# Nanobody variants against deoxycytidine kinase

The target is deoxycytidine kinase: MATPPKRSCPSFSASSEGTRIKKISIEGNIAAGKSTFVNILKQLCEDWEVVPEPVARWCNVQSTQDEFEELTMSQKNGGNVLQMMYEKPERWSFTFQTYACLSRIRAQLASLNGKLKDAEKPVLFFERSVYSDRYIFASNLYESECMNETEWTIYQDWHDWMNNQFGQSLELDGIIYLQATPETCLHRIYLRGRNEEQGIPLEYLEKLHYKHESWLLHRTLKTNFDYLQEVPILTLDVNEDFKDKYESLVEKVKEFLSTL

The starting nanobody, numbered sequentially along its chain: EVQLVESGGGLVKPGGSLRLSCAASGFTLEYYPMAWFRQAPGKEREFVSAILRGGGTYYADSVKGRFTISRDNAKNSLYLQMNSLRAEDTAVYYCAAKTQPFGPYGREKLYGYWGQGTLVTVSS

Predicted starting complex, target first:
Amino acid sequence: MATPPKRSCPSFSASSEGTRIKKISIEGNIAAGKSTFVNILKQLCEDWEVVPEPVARWCNVQSTQDEFEELTMSQKNGGNVLQMMYEKPERWSFTFQTYACLSRIRAQLASLNGKLKDAEKPVLFFERSVYSDRYIFASNLYESECMNETEWTIYQDWHDWMNNQFGQSLELDGIIYLQATPETCLHRIYLRGRNEEQGIPLEYLEKLHYKHESWLLHRTLKTNFDYLQEVPILTLDVNEDFKDKYESLVEKVKEFLSTL
Amino acid sequence: EVQLVESGGGLVKPGGSLRLSCAASGFTLEYYPMAWFRQAPGKEREFVSAILRGGGTYYADSVKGRFTISRDNAKNSLYLQMNSLRAEDTAVYYCAAKTQPFGPYGREKLYGYWGQGTLVTVSS
């Protein structure tokens, strides 16, 4: 199949900022503590920035009903597709997953040209990744029959093609895996009290946990991205309250970054 | 091995009451959204009621105000208190656990664990 022709574009290589900026994905199950952890990291160093996942931002639009006049195109469409997903996942999972991944790629590319250009040792933390989009969440939706065989095949073809277009510019230099049991995640979902999350069953968290473990702990999950086998992974046990362990976790992150 | 076993069905006169029970084994019922569905002869299975971990409840319009869903986490059991019963409430009642995170609670395709059902007959 022929790729679309490029028109008047610079080379396919990313900007020089892409290779200078260390890119670290923060991975973890729903409610493992990823947002809390990322906020802590952002406050530690002015050379560190975070690219939040688009679905988290879309959820906030749905929850708050605050001013919509300042919403971006991605936030407006994301809020709409999230509502469609809640109403009929078997119809809209392909649409939801493709738009989530597209929005992530756009946000990550935009951040490479952002405020880290003058940083001495820039680090960009991604709140999840295109790889978790496909191998954790989209894969689970296919296995749960929320995408049919044709949709899953097209998603994978699209995902491969999209990620090949920007070469090495978004490749990960490291992964931090926030490891928590499904039961801990379920309890934290309950404690944060978001009504839309109270319908998440333990089995769903168990399926996501198994996929995270296969990919990041046991490293037995095979991907179409060979370089991922060599990417260093820091596994942090976050079952205990972050308040009691923040300093220890931060020191592990600093040590991990020093080896990259 | 996951099992859901309903009990408490039977014959009751219009206006009467009945309490259905669903005992769960092989999993912790508290960790799943739980629901009752029913199927009248010759009809498709329809949603009756659901309960979430946080205690939120949902009811089909046809049973709202008459039926009350509840659970006892210590006994790993789900209940449906049915009051002011009508002939149109005659059906096989099923206990189910929702295994999908998305979709409305009335979509039976989103439930992965089902009991065998208990018959409720409302007739004079």

Every structure and effect on binding described here is computed rather than measured.

## T99D, G103T and Y113F

All three edits lie in the binder's CDR3. Thr99 rests against target Glu203, Tyr113 hydrogen-bonds to that glutamate, and Gly103 makes a backbone hydrogen bond with target Tyr86. Predicted binding is far weaker than for the starting design, our initial reference. No reliable complex emerges. Aspartate may repel Glu203, or threonine may strain the loop, but the effects cannot be separated.

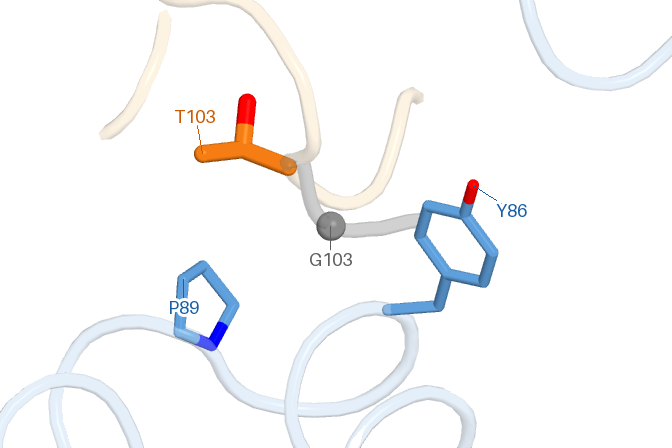
G103T overlaid on the reference pose, with the old residue gray, the new one orange, and target Tyr86 and Pro89 blue. Dashes in these pictures mark polar contacts in a single prediction; some don't hold up in repeat predictions, and the text doesn't count them.

## Y31V

In CDR1, Tyr31 lies against target Leu186 and Leu202 and pairs its backbone with that of Leu202. Valine comes out far behind in the prediction. The binding geometry becomes uncertain, perhaps because a short, branched side chain covers the leucines poorly.

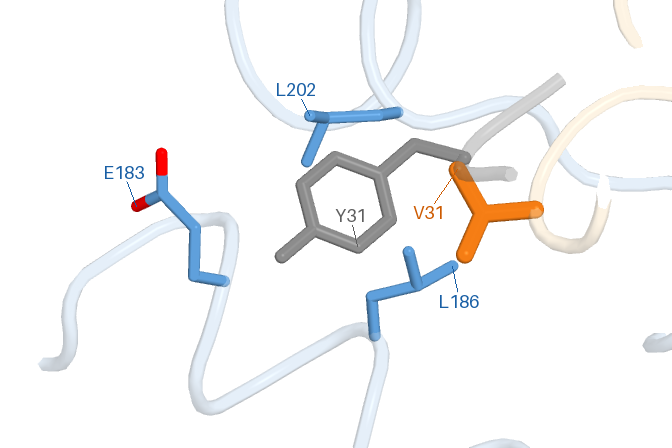
Y31V beside target Glu183, Leu186 and Leu202.

## Y31N, Y32K and G54W

Along with Tyr31, this design changes binder Tyr32, which runs along target Pro201, Leu202 and Glu203, and CDR2's Gly54, which grazes target Tyr190 and Gln198. The combination is predicted to be very damaging, and the nanobody cannot be placed with confidence. Losing both CDR1 rings is a plausible cause, though tryptophan's bulk may contribute.

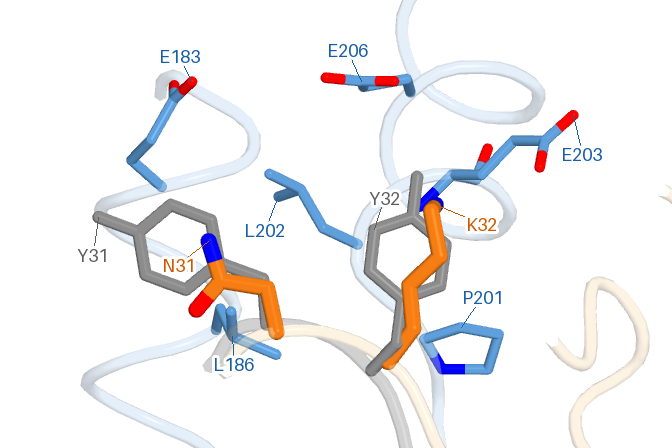
Y31N and Y32K near target Leu186, Pro201, Leu202 and Glu203.

## Y31F

Here binder Tyr31, on the target's leucine pair, loses only its hydroxyl. Predicted binding is reduced. Phenylalanine keeps both the packing and the backbone hydrogen bond, so the contacts do not explain the loss. It costs less than valine, suggesting that the ring itself is useful.

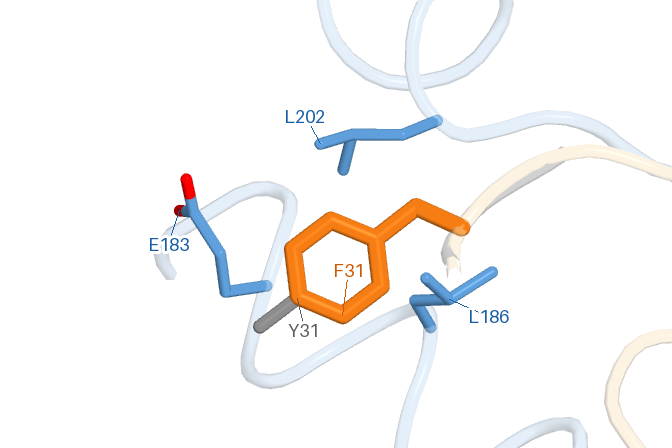
Y31F with target Glu183, Leu186 and Leu202.

## Y31K

Lysine now replaces the same binder tyrosine over target Leu186 and Leu202. This design falls far behind in the prediction and yields no dependable structure of the complex. A flexible, charged chain is probably a poor cover for that hydrophobic patch.

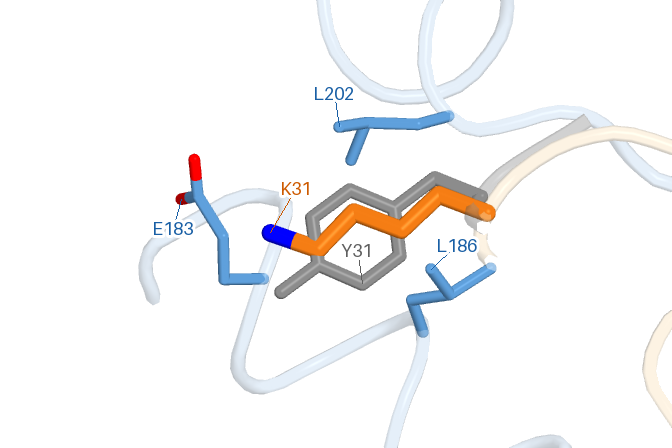
Y31K next to target Glu183, Leu186 and Leu202.

## L110R

Leu110 sits in CDR3, making only glancing contact with target Pro89. With arginine, predicted binding is much stronger, and this design becomes the reference.

Arg110 lightly brushes target Pro89, Glu90, Ser144 and Cys146, while binder Pro101 gains packing against target Ile200. These changes look modest for so large an effect. A positive charge near Glu90 probably helps, and the loop may settle more closely on the target.

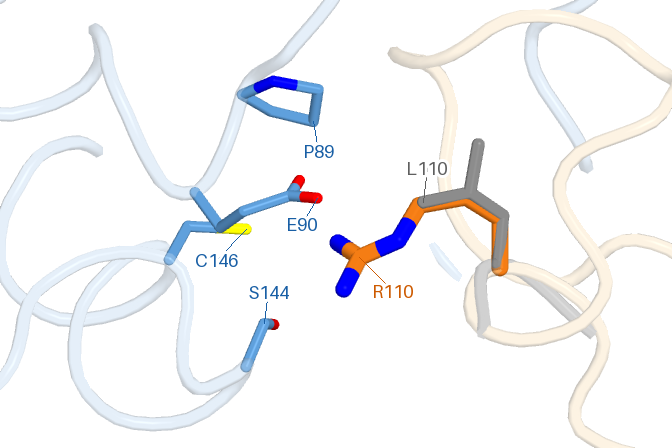
L110R among target Pro89, Glu90, Ser144 and Cys146.

## Y32R

In the reference, binder Tyr32 covers target Pro201 through Glu203 and hydrogen-bonds to the Glu203 backbone. Arginine greatly reduces predicted binding, leaving no trustworthy pose. Charge complementarity with the glutamate apparently cannot replace the ring's packing.

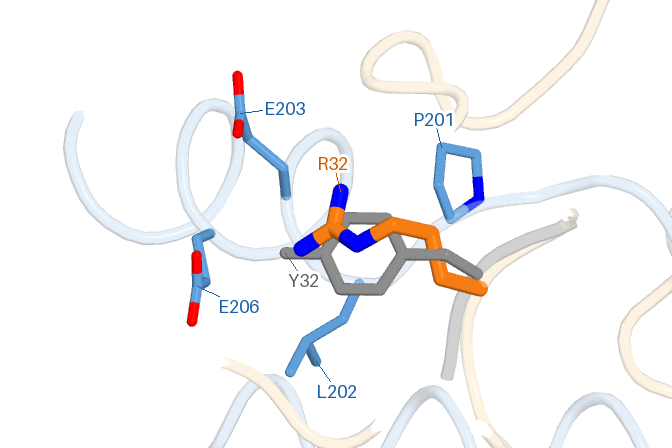
Y32R superimposed on the reference pose, beside target Pro201, Leu202, Glu203 and Glu206.

## T99V, G103L and Y105E

Within CDR3, Thr99 contacts target Glu203, Gly103 bonds to the backbone of target Tyr86, and Tyr105 skims target Gly199. Together these edits are predicted to be severely damaging. There is no reliable interface to inspect. Both designs that replace Gly103 fare badly, hinting that a side chain fits poorly there, although neither isolates it.

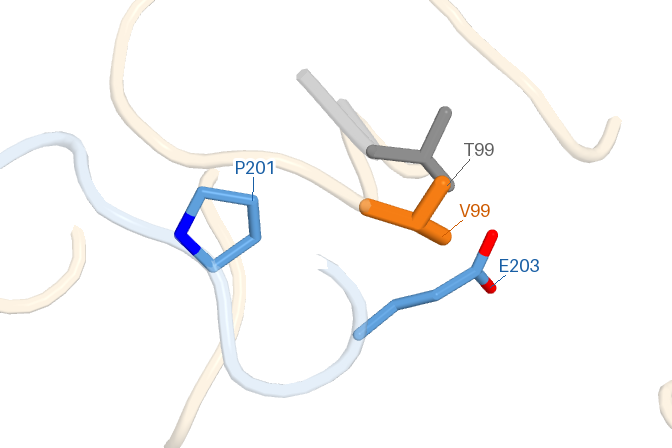
T99V laid onto the reference pose, near target Pro201 and Glu203.

## G54K, Q100L and R107F

Binder Gly54 just reaches target Tyr190. In CDR3, Gln100 lightly touches target Ser144, Cys146 and Pro201, and Arg107 forms a salt bridge with target Glu90. The prediction puts this design far behind, without a settled binding mode. Phenylalanine cannot keep the salt bridge, but poor accommodation of any of the new side chains could equally be responsible.

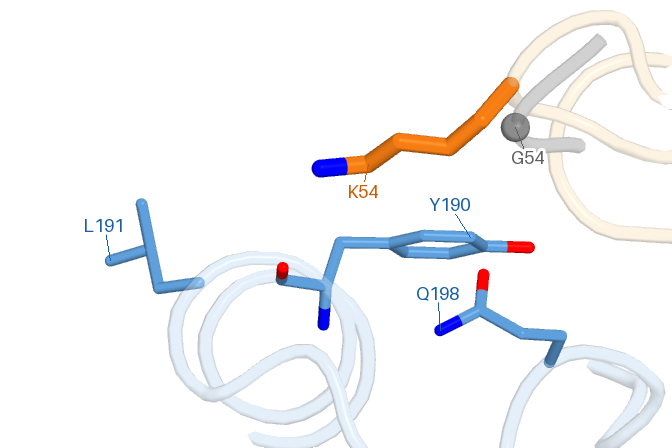
G54K placed on the reference pose, with target Tyr190, Leu191 and Gln198.

## R53F and P104R

Arg53 in CDR2 leans on target Leu186 and hydrogen-bonds to its backbone, while Pro104 in CDR3 meets target Glu87. Predicted binding is essentially unchanged, so neither edit is carried forward.

Phe53 spreads across target Leu186, His187 and Tyr190, Arg104 makes a salt bridge with Glu87, and binder Tyr105 settles against target Gly199. These gains may merely offset the lost hydrogen bond and proline's rigidity.

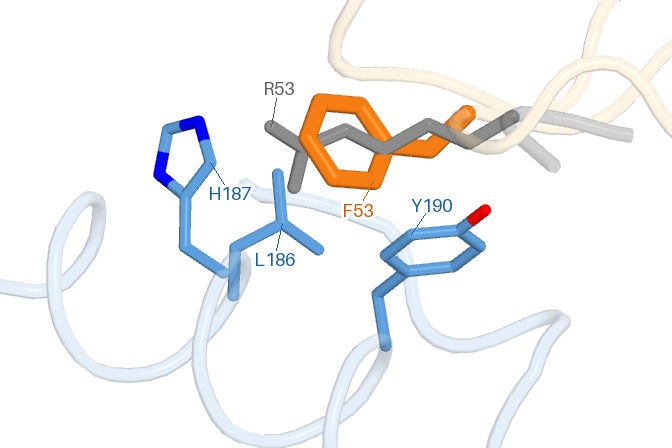
R53F beside target Leu186, His187 and Tyr190.

## Y31A and P33L

Back in CDR1, Tyr31 covers the target's leucine pair and Pro33 fits against target Gly199 and Pro201. Predicted binding is much weaker with these edits, and the complex is poorly defined. Alanine presumably gives up the ring's packing, while leucine may crowd the target loop.

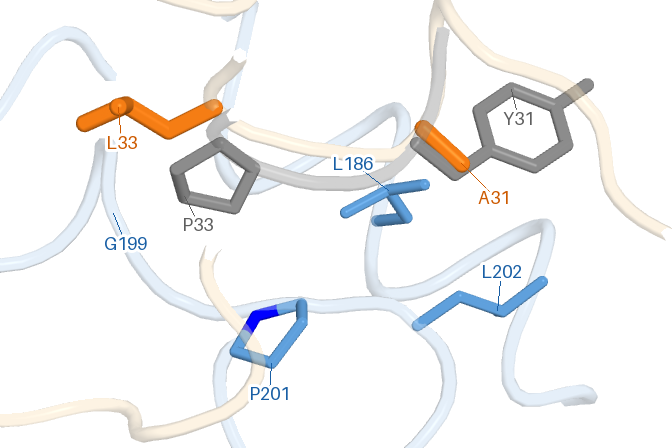
Y31A and P33L with target Leu186, Gly199, Pro201 and Leu202.

## L52I, R53Y and R107D

Leu52 in CDR2 scarcely reaches target Gln198, its neighbor Arg53 engages target Leu186, and binder Arg107 pairs with target Glu90. This design comes out ahead in the prediction, and all three edits join L110R in the reference.

Ile52 now packs against Gln198. Tyr53 covers target Leu186, His187 and Tyr190 as phenylalanine does, but adds a hydrogen bond to His187. Binder Tyr105 again meets target Gly199. Asp107 puts a like charge near Glu90, yet binder Lys109 takes over the salt bridge. A better CDR2 fit plausibly outweighs the repulsion, though no edit can be credited alone.

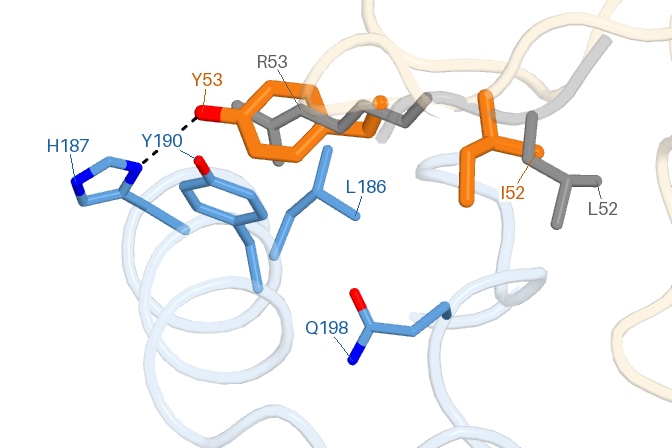
R53Y and L52I with target Leu186, His187, Tyr190 and Gln198.

## F102W and P104A

Phe102 in CDR3 nestles against target Met85, Tyr86 and Pro89, with binder Pro104 on target Glu87. The pair is predicted to be advantageous and is carried into the reference.

Trp102 keeps those contacts and extends to target Leu141, Cys146 and Tyr204. Ala104 only brushes Tyr86, to which binder Gly103 gains a further hydrogen bond. Target Glu90 loses both its unfavorable approach to binder Asp107 and its bridge to binder Lys109. The larger indole probably fills this mostly hydrophobic site better, perhaps helped by a loop freed of Pro104.

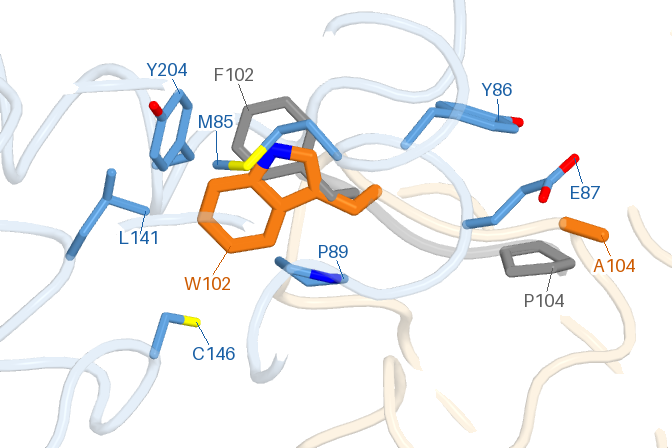
F102W and P104A amid target Met85, Tyr86, Glu87, Pro89, Leu141, Cys146 and Tyr204.

## Y32M, P33L and D107F

Binder Tyr32 and Pro33 lie along the target stretch from Gly199 to Glu203, whereas binder Asp107 only grazes target Glu87. Predicted binding drops sharply, and no convincing pose remains. Disrupted CDR1 packing seems likely, although phenylalanine at binder position 107 also appears in another heavily weakened design.

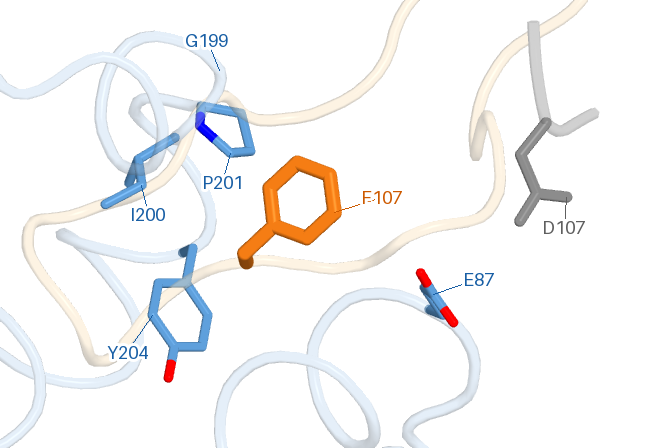
D107F overlaid on the reference pose, near target Glu87, Gly199, Ile200, Pro201 and Tyr204.

## Y32R, T99V and Y113T

These binder positions converge on target Glu203: Tyr32 and Thr99 through packing, Tyr113 through a hydrogen bond. The design comes out behind in the prediction.

Arg32 forms a salt bridge with Glu203 and retains target Pro201, but lets go of Leu202. Val99 hardly reaches Pro201, Thr113 makes no stable contact, and binder Tyr31 loses its packing against target Glu183. The new ion pair seems insufficient to repay those losses.

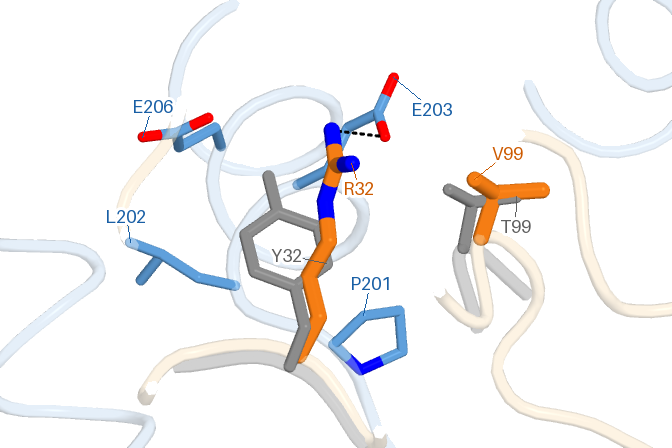
Y32R and T99V beside target Pro201, Leu202, Glu203 and Glu206.

## Y31V, Q100F and Y113D

In the reference, Tyr31 contacts target Glu183, Leu186 and Leu202, Gln100 skims target Gly199 and Pro201, and Tyr113 bonds to target Glu203. Predicted binding is far weaker after the edits.

Val31 keeps the leucines and its backbone bond but loses Glu183, and Asp113 disengages. Phe100 lies against target Pro89, Ser144 and Cys146, while binder Trp102 loses Cys146 and Gly103 loses its added bond to target Tyr86. The new ring may compete with Trp102 for space, compounding the loss of both tyrosines.

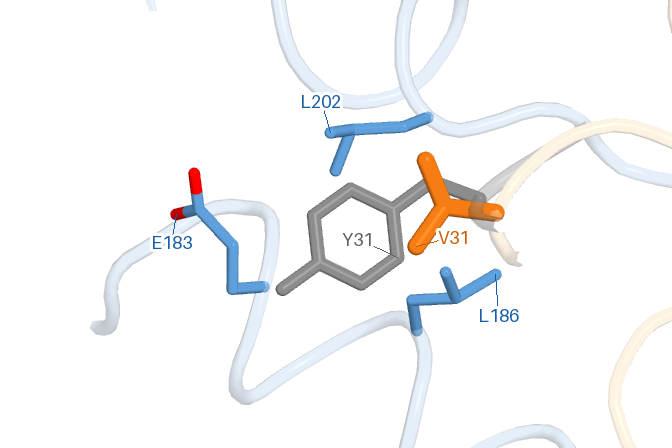
Y31V near target Glu183, Leu186 and Leu202.

## What this target wants from a binder

The best design overall carries L52I, R53Y, F102W, P104A, R107D and L110R. Its interface is confidently modelled, and its predicted binding is far stronger than that of the start.

Its sequence is: EVQLVESGGGLVKPGGSLRLSCAASGFTLEYYPMAWFRQAPGKEREFVSAIIYGGGTYYADSVKGRFTISRDNAKNSLYLQMNSLRAEDTAVYYCAAKTQPWGAYGDEKRYGYWGQGTLVTVSS

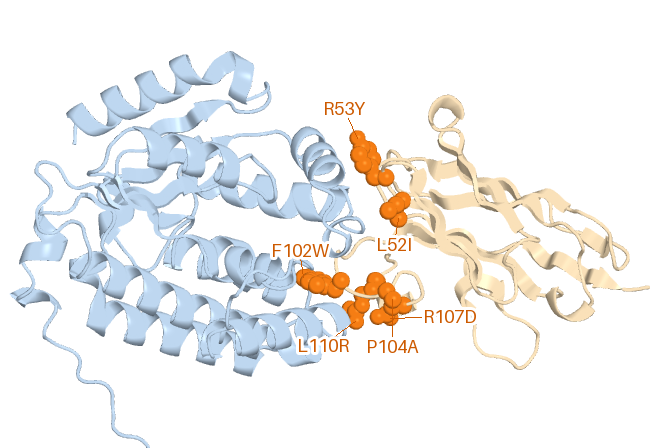
The whole final complex, with the target pale blue, the binder pale orange and side chains that differ from the start as orange spheres.

The predictions favor aromatic side chains on the target's helices. In CDR1, that means Tyr31 over target Leu186 and Leu202, and Tyr32 along target Pro201 to Glu203, with compact Pro33 beside it. In CDR2, the favored combination has Ile52 against target Gln198 and Tyr53 offering both a ring and a hydrogen bond to target His187.

In CDR3, they favor a large hydrophobic ring, Trp102, reaching from target Met85 and Tyr86 to Leu141 and Tyr204, flanked by Pro101 and backbone-bonded Gly103. Thr99 and Tyr113 attend to target Glu203. Arginine at position 110 is the only gain isolated by a single edit, and in the final model it rests on target Pro89 and forms a salt bridge with Glu90.

The predictions argue against trading the CDR1 tyrosines for small or charged residues. Less certainly, since the edits come in groups, they disfavor added bulk at binder Pro33, Gly54 or Gly103, hydrophobic replacements for Gln100, and removal of Tyr113. An extra salt bridge does not by itself assure stronger predicted binding, especially when it costs aromatic packing.